Minibinder substitutions against a CGNR zinc finger domain-containing protein

The target was a CGNR zinc finger domain-containing protein from Actinomycetes.

Target sequence: MVVRSAAPGRLELVRSFLNTWRLPHDTRVPEDRLPDLVANPWEWRKVLPGVPHGHRRELDELTELRTALRHTLGIQAPYELRDWLDRHPVLVTIGEEQPIEHRPRDPGAAAALLALVVDGVAQRRWARLKACPDCKHVFYDHSRNGTRTWCGMYANQPGGRACGSIAKVRAYRERKRDQPSTADS

Starting binder sequence: MWVSIYPAPPGDDGRRRYDVEIYLPGLSARDRLDAALDTLREIFPNFRILRSDSDPNSVLFSIAVDN

Predicted structure:
Amino acid sequence: MVVRSAAPGRLELVRSFLNTWRLPHDTRVPEDRLPDLVANPWEWRKVLPGVPHGHRRELDELTELRTALRHTLGIQAPYELRDWLDRHPVLVTIGEEQPIEHRPRDPGAAAALLALVVDGVAQRRWARLKACPDCKHVFYDHSRNGTRTWCGMYANQPGGRACGSIAKVRAYRERKRDQPSTADS
Amino acid sequence: MWVSIYPAPPGDDGRRRYDVEIYLPGLSARDRLDAALDTLREIFPNFRILRSDSDPNSVLFSIAVDN
Repeated sequence: MVVRSAAPGRLELVRSFLNTWRLPHDTRVPEDRLPDLVANPWEWRKVLPGVPHGHRRELDELTELRTALRHTLGIQAPYELRDWLDRHPVLVTIGEEQPIEHRPRDPGAAAALLALVVDGVAQRRWARLKACPDCKHVFYDHSRNGTRTWCGMYANQPGGRACGSIAKVRAYRERKRDQPSTADS
Repeated sequence: MWVSIYPAPPGDDGRRRYDVEIYLPGLSARDRLDAALDTLREIFPNFRILRSDSDPNSVLFSIAVDN
């Protein structure tokens, strides 16, 4: 069965922003797309359609925001983001399709992304946005009880192993290695 | 409204190129495009549009500027 990773609605833009940093399973060398994206508005628009293009001078702030957001993944009420919201206030308005809309007060990519985050928290969807413990891929947990922990990123690749399977084997081997090995076994 | 102008690599013809994003939230698609074109004409006295794309908040152009 194919496991869906996409977040619902506009929260998918936040997931795409978070996945501008990746840790490929095969190389284990981090890759960061943000420098290239802030340099090229057409590439930015492919990854983050509808989010204002982040200027090059904003690169450090956007990198810091991505890190801060990643630290709050899986949390229902990410209170530690309050300092970000002080810098980038979010307005609450009445919407046509939904009774409550969240809009950034100020222009810019960070402000727009934070408004999307606030909307996801208000809809109780932030807790389902998670990073895979192995490859750090950010996925949305569509499971009934919100209990999924692995991304399934490599399930259909050559080699045939999903991230969850690899991590379970690795954790089992680490626990077995760390326990005293007795000759009575 | 605000405008971001990014130098782009010149094309085969050697003309200077720019990517220009004009942020215009809260307008209809037609009004946004019209205002973006007017803004582009104010900034660049002579140009040719190579590519354009609109989203609900902005218009992005690639332009070539005559030397």

All structures and binding outcomes described here were computed, not measured.

Mutant 1. The first substitution was Y to L at position 6, on the binder's first strand. Y6 had rested against target P41, H53 and H55 and hydrogen-bonded to H53. Predicted affinity rose, and this mutant became the current lead. L6 kept the contacts with P41 and H55 but lost H53. A compact nonpolar side chain may fit beside the proline well enough to outweigh the lost bond.

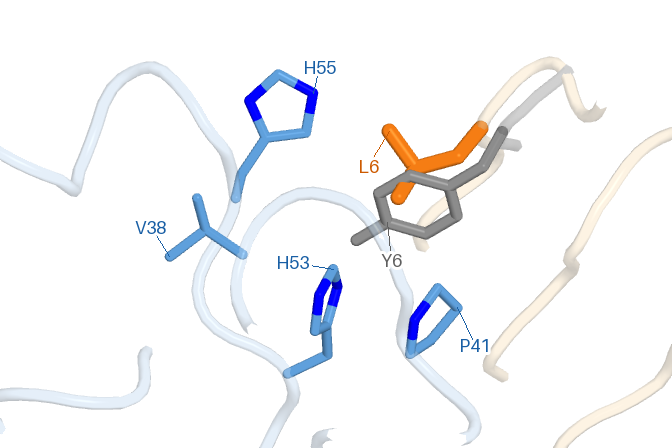
Y to L at position 6 near target V38, P41, H53 and H55, with the old side chain gray, the new one orange and target residues blue. Only one of the repeated predictions is pictured each time, with dashes for its possible hydrogen bonds; the text goes by what most predictions agree on, which may be fewer bonds.

Mutant 2. Binder P56, a loop residue with no lasting target contact, was changed from P to F. The substitution raised predicted affinity and was carried forward. F56 lay against target R10 and G50. Its ring probably added buried surface, since an aromatic face suits both an arginine side chain and the exposed backbone of a glycine.

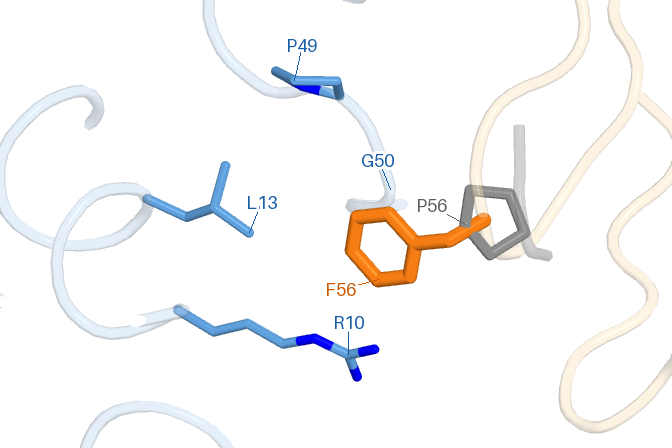
P to F at position 56, with target R10, L13, P49 and G50.

Mutant 3. Next came D to W at position 55, on the third strand. D55 had formed a salt bridge with target R45, touched P49 and hydrogen-bonded to the G50 backbone. Predicted affinity fell sharply, and the current lead stayed. No reliable bound arrangement emerged. Tryptophan removes the negative charge and adds considerable bulk, either of which could have disrupted this polar site.

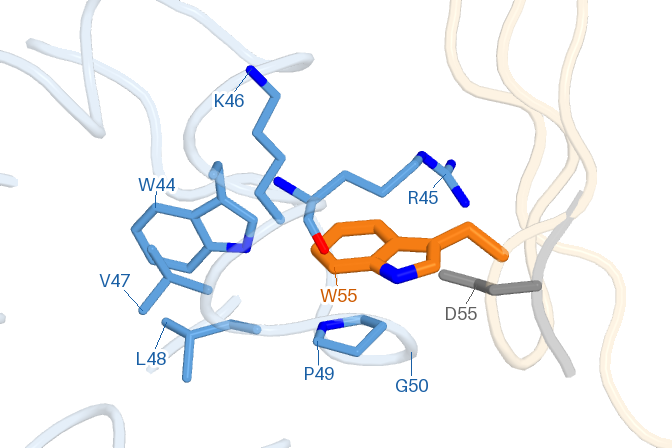
D to W at position 55, overlaid on the earlier pose, with target residues W44 through G50.

Mutant 4. On the fourth strand, where the binder's serine hydrogen-bonded to target R45, the substitution was S to R at position 58. A large fall in predicted affinity ruled it out. The model could not place the mutant with confidence. A long, positive side chain would plausibly crowd and repel R45.

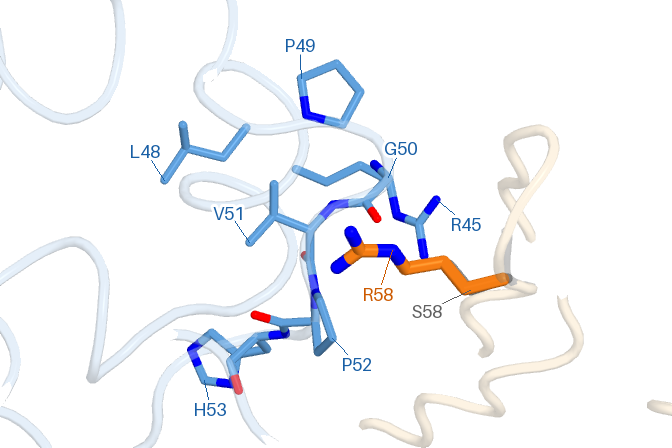
S to R at position 58, overlaid on the earlier pose, with target R45 and L48 through H53.

Mutant 5. This mutant carried F to K at position 61, a fourth-strand residue that only grazed target W42. Predicted affinity fell, so the current lead was kept. K61 also grazed W42, while binder L6 lost target H55. These contacts explain little. Because neighboring strand residues alternate sides, F61 may have supported the binder's core, where lysine would be a poor replacement.

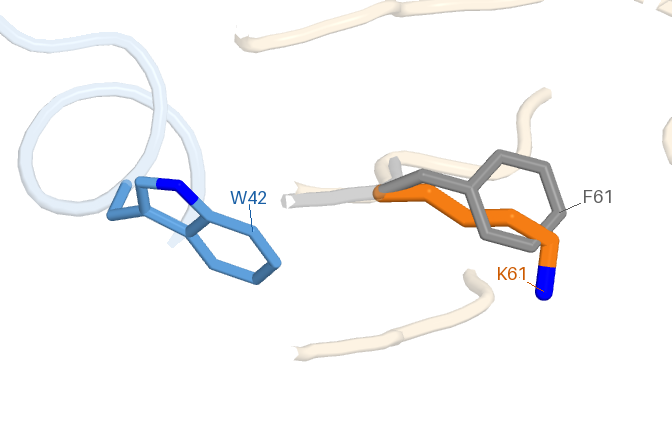
F to K at position 61, with target W42.

Mutant 6. The loop phenylalanine lying against target R10 and G50 was replaced, F to D at position 56. Predicted affinity dropped steeply, and the substitution was discarded. D56 made no persistent target contact, and binder L6 and N57 lost their packing against target H55 and G50, respectively. The nearby arginine apparently rewarded a broad surface more than an opposite charge.

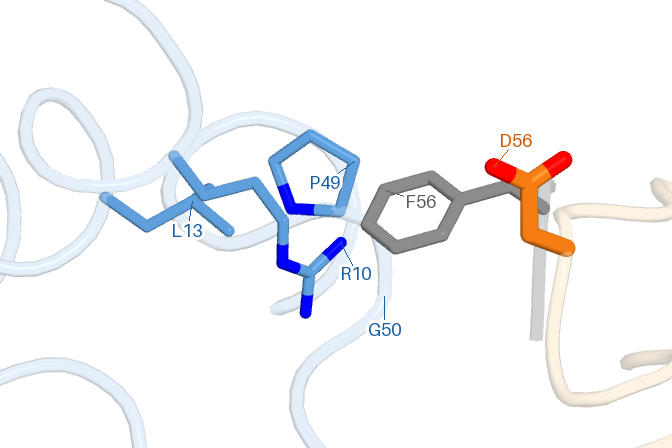
F to D at position 56, with target R10, L13, P49 and G50.

Mutant 7. Three substitutions came together: L to K at position 6, D to Y at position 19 and S to Q at position 54. Binder L6 had touched target P41 and H55, second-strand D19 had touched P41 and hydrogen-bonded to W42, and third-strand S54 had only brushed R45. The combination fell far below the current lead in predicted affinity and was set aside. Its placement on the target was uncertain. Charge or bulk beside P41 could have been responsible, but no single substitution was isolated.

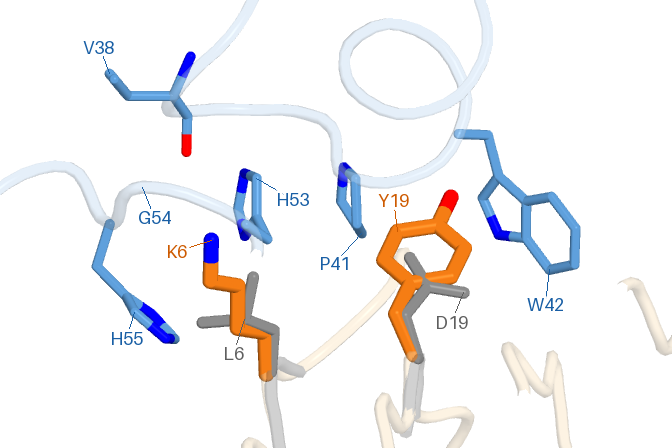
L to K at position 6 and D to Y at position 19, overlaid on the earlier pose, with target V38, P41, W42, H53, G54 and H55.

Mutant 8. The substitution was D to I at position 55, replacing the aspartate that engaged target R45, P49 and the G50 backbone. Predicted affinity fell a long way, leaving the current lead unchanged. No dependable complex was modelled. Isoleucine is much smaller than tryptophan yet also fared badly, suggesting that the loss of the carboxylate mattered more than size alone.

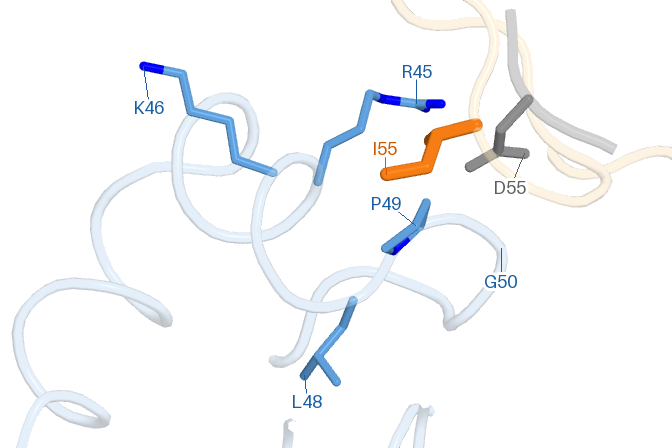
D to I at position 55, overlaid on the earlier pose, with target R45, K46, L48, P49 and G50.

Mutant 9. Binder D19, which touched target P41 and hydrogen-bonded to W42, was changed from D to L. The mutant was dropped after a large fall in predicted affinity. L19 packed against both residues but could not make the hydrogen bond. Binder D53 traded packing on target R45 for a backbone hydrogen bond, and binder S62 lost its packing on W42. Nonpolar contact seemingly could not replace an acceptor for the tryptophan's ring NH.

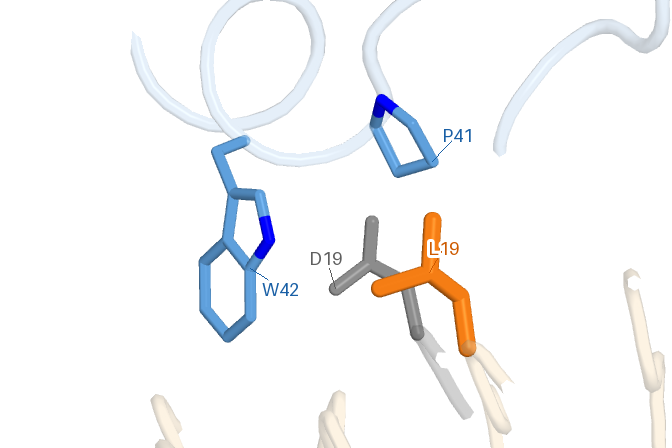
D to L at position 19, with target P41 and W42.

Mutant 10. The fourth strand received L to V at position 60, where leucine had packed against target P41, W42 and R45. Predicted affinity fell heavily, and leucine was retained. The mutant had no trustworthy bound pose. Valine is shorter and branches nearer the backbone, so it probably could not fill the space among these helix residues.

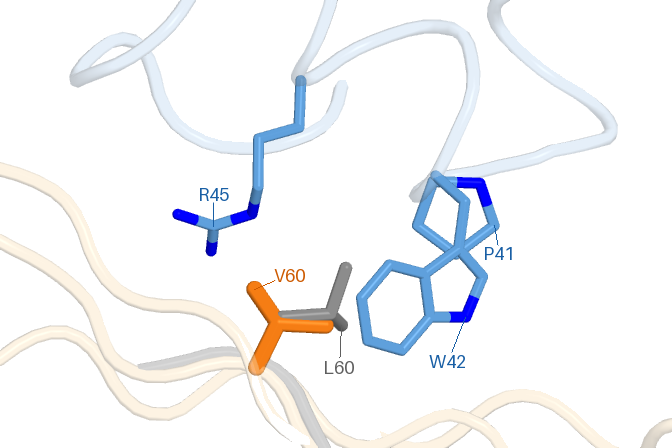
L to V at position 60, overlaid on the earlier pose, with target P41, W42 and R45.

Mutant 11. This mutant combined L to F at position 6, E to D at position 21 and R to G at position 51. Binder L6 had touched target P41 and H55. Second-strand E21 had formed a salt bridge with R45 and a hydrogen bond to the H53 backbone, and third-strand R51 had lain against W42. Predicted affinity was much lower, and none of the three was kept. The binding arrangement was unresolved. Added bulk, a shorter acid and a strand-weakening glycine were all possible causes.

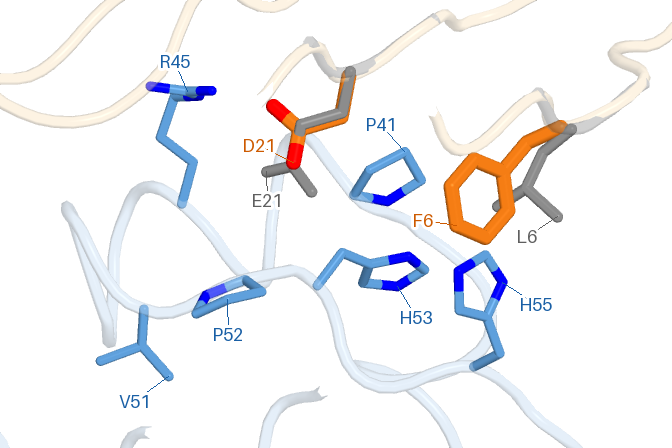
L to F at position 6 and E to D at position 21, overlaid on the earlier pose, with target P41, R45, V51, P52, H53 and H55.

Mutant 12. The substitutions were E to A at position 42, F to A at position 47 and S to A at position 62. Binder E42, in the helix, and F47, in a loop, had no regular target contact, while fourth-strand S62 touched target W42. Together they raised predicted affinity, giving a new current lead. A62 still touched W42, and the other two alanines stayed off the interface. Binder D19 gained packing on target W42 and F56 on P49, whereas L6 lost H55 and D53 lost W42. A methyl group may suit the tryptophan ring, but the gain could not be assigned to one substitution.

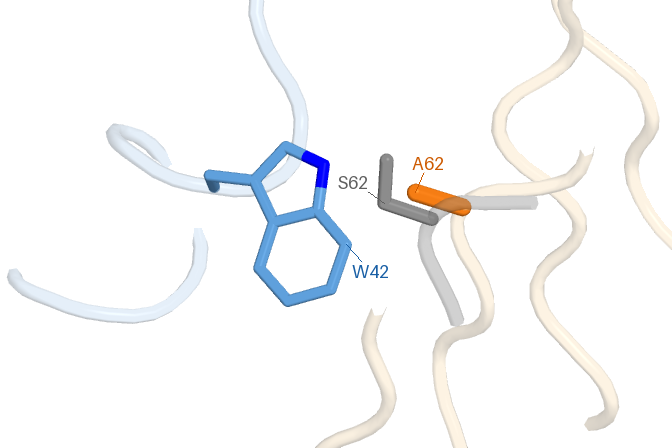
S to A at position 62, with target W42.

Mutant 13. Here I to F at position 5 accompanied L to I at position 6 and E to D at position 21. Binder I5, on the first strand, had no consistent target contact, L6 touched target P41, and E21 engaged R45, P52 and the H53 backbone. Predicted affinity fell substantially, and the current lead stood. F5 remained off the interface and I6 still touched P41. D21 kept the salt bridge but lost P52 and H53. Elsewhere, binder S4 lost a hydrogen bond to target H55, while D53 and D55 gained packing on target W42 and R45, respectively. Aspartate's shorter reach was a plausible cause, though it was never tested alone.

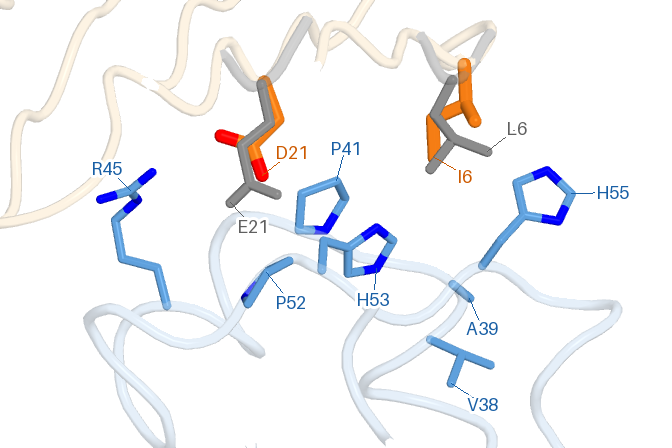
L to I at position 6 and E to D at position 21, with target V38, A39, P41, R45, P52, H53 and H55.

Mutant 14. This mutant had W to R at position 2, P to M at position 25 and D to R at position 55. First-strand W2 had rested on target P107, loop residue P25 had no stable contact, and D55 bonded to target R45 and the G50 backbone. With predicted affinity far lower, the set was rejected. No convincing pose was found. Placing a positive charge beside R45 fit the earlier losses at position 55, although the other substitutions may have contributed.

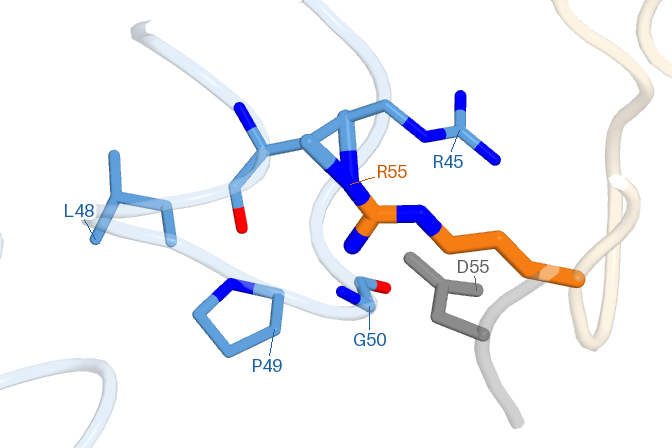
D to R at position 55, with target R45, L48, P49 and G50.

Mutant 15. The substitution was F to I at position 56, where the ring covered target R10, P49 and G50. Predicted affinity fell, and phenylalanine stayed. I56 only skimmed G50, and binder N57 lost its packing there. Hydrophobicity alone seemed insufficient without the ring's reach and flat face.

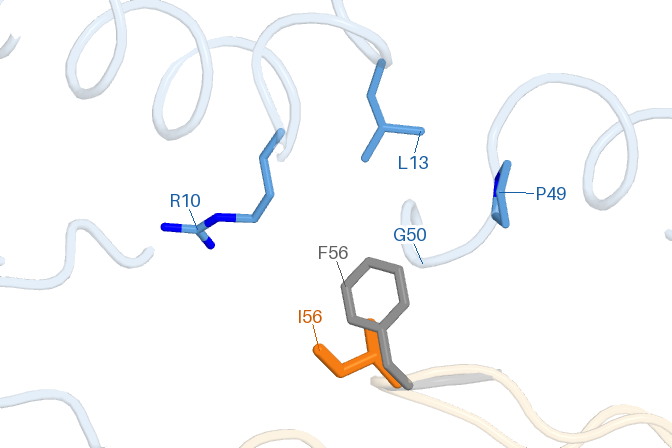
F to I at position 56, with target R10, L13, P49 and G50.

The best design overall was mutant 12, carrying Y to L at position 6, P to F at position 56 and alanines at positions 42, 47 and 62. Its predicted affinity was far above that of the starting binder, and its interface was modelled with confidence.

Final binder sequence: MWVSILPAPPGDDGRRRYDVEIYLPGLSARDRLDAALDTLRAIFPNARILRSDSDFNSVLFAIAVDN

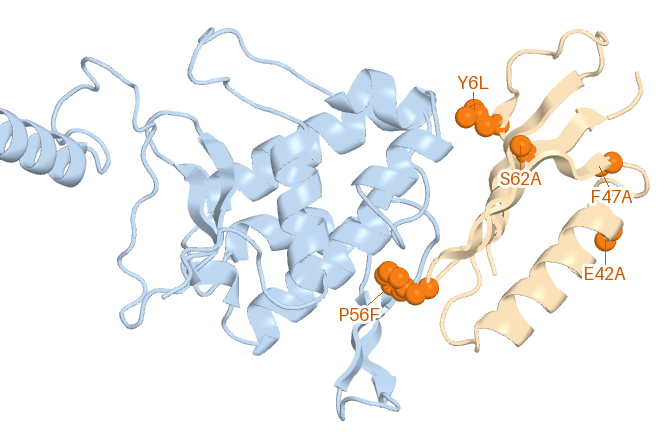
The final complex, with the target pale blue, the binder pale orange and side chains that differ from the start as orange spheres.

The predictions favored a binder sheet that covered target P41, W42 and R45 and reached the adjoining loop. Target R45 was met by acidic E21, D53 and D55 and by the small, polar S58. Binder E21, D55 and N57 also hydrogen-bonded to the loop's backbone. Around target P41 and W42, the preferred binder residues were leucines at positions 6 and 60 and a hydrogen-bond acceptor at 19, with R51 and A62 alongside. An aromatic ring at binder position 56 best covered target R10, P49 and G50. Binder W2, S4 and Y23 added contacts with target P107, H55 and P52, respectively, but were not tested individually.

The predictions argued against removing the acid at binder position 19 or 55, placing a large positive side chain near target R45, shortening L60, replacing F56 with aspartate or isoleucine, and putting lysine at position 61. Shortening E21 also looked unfavorable, though only on the evidence of combined substitutions.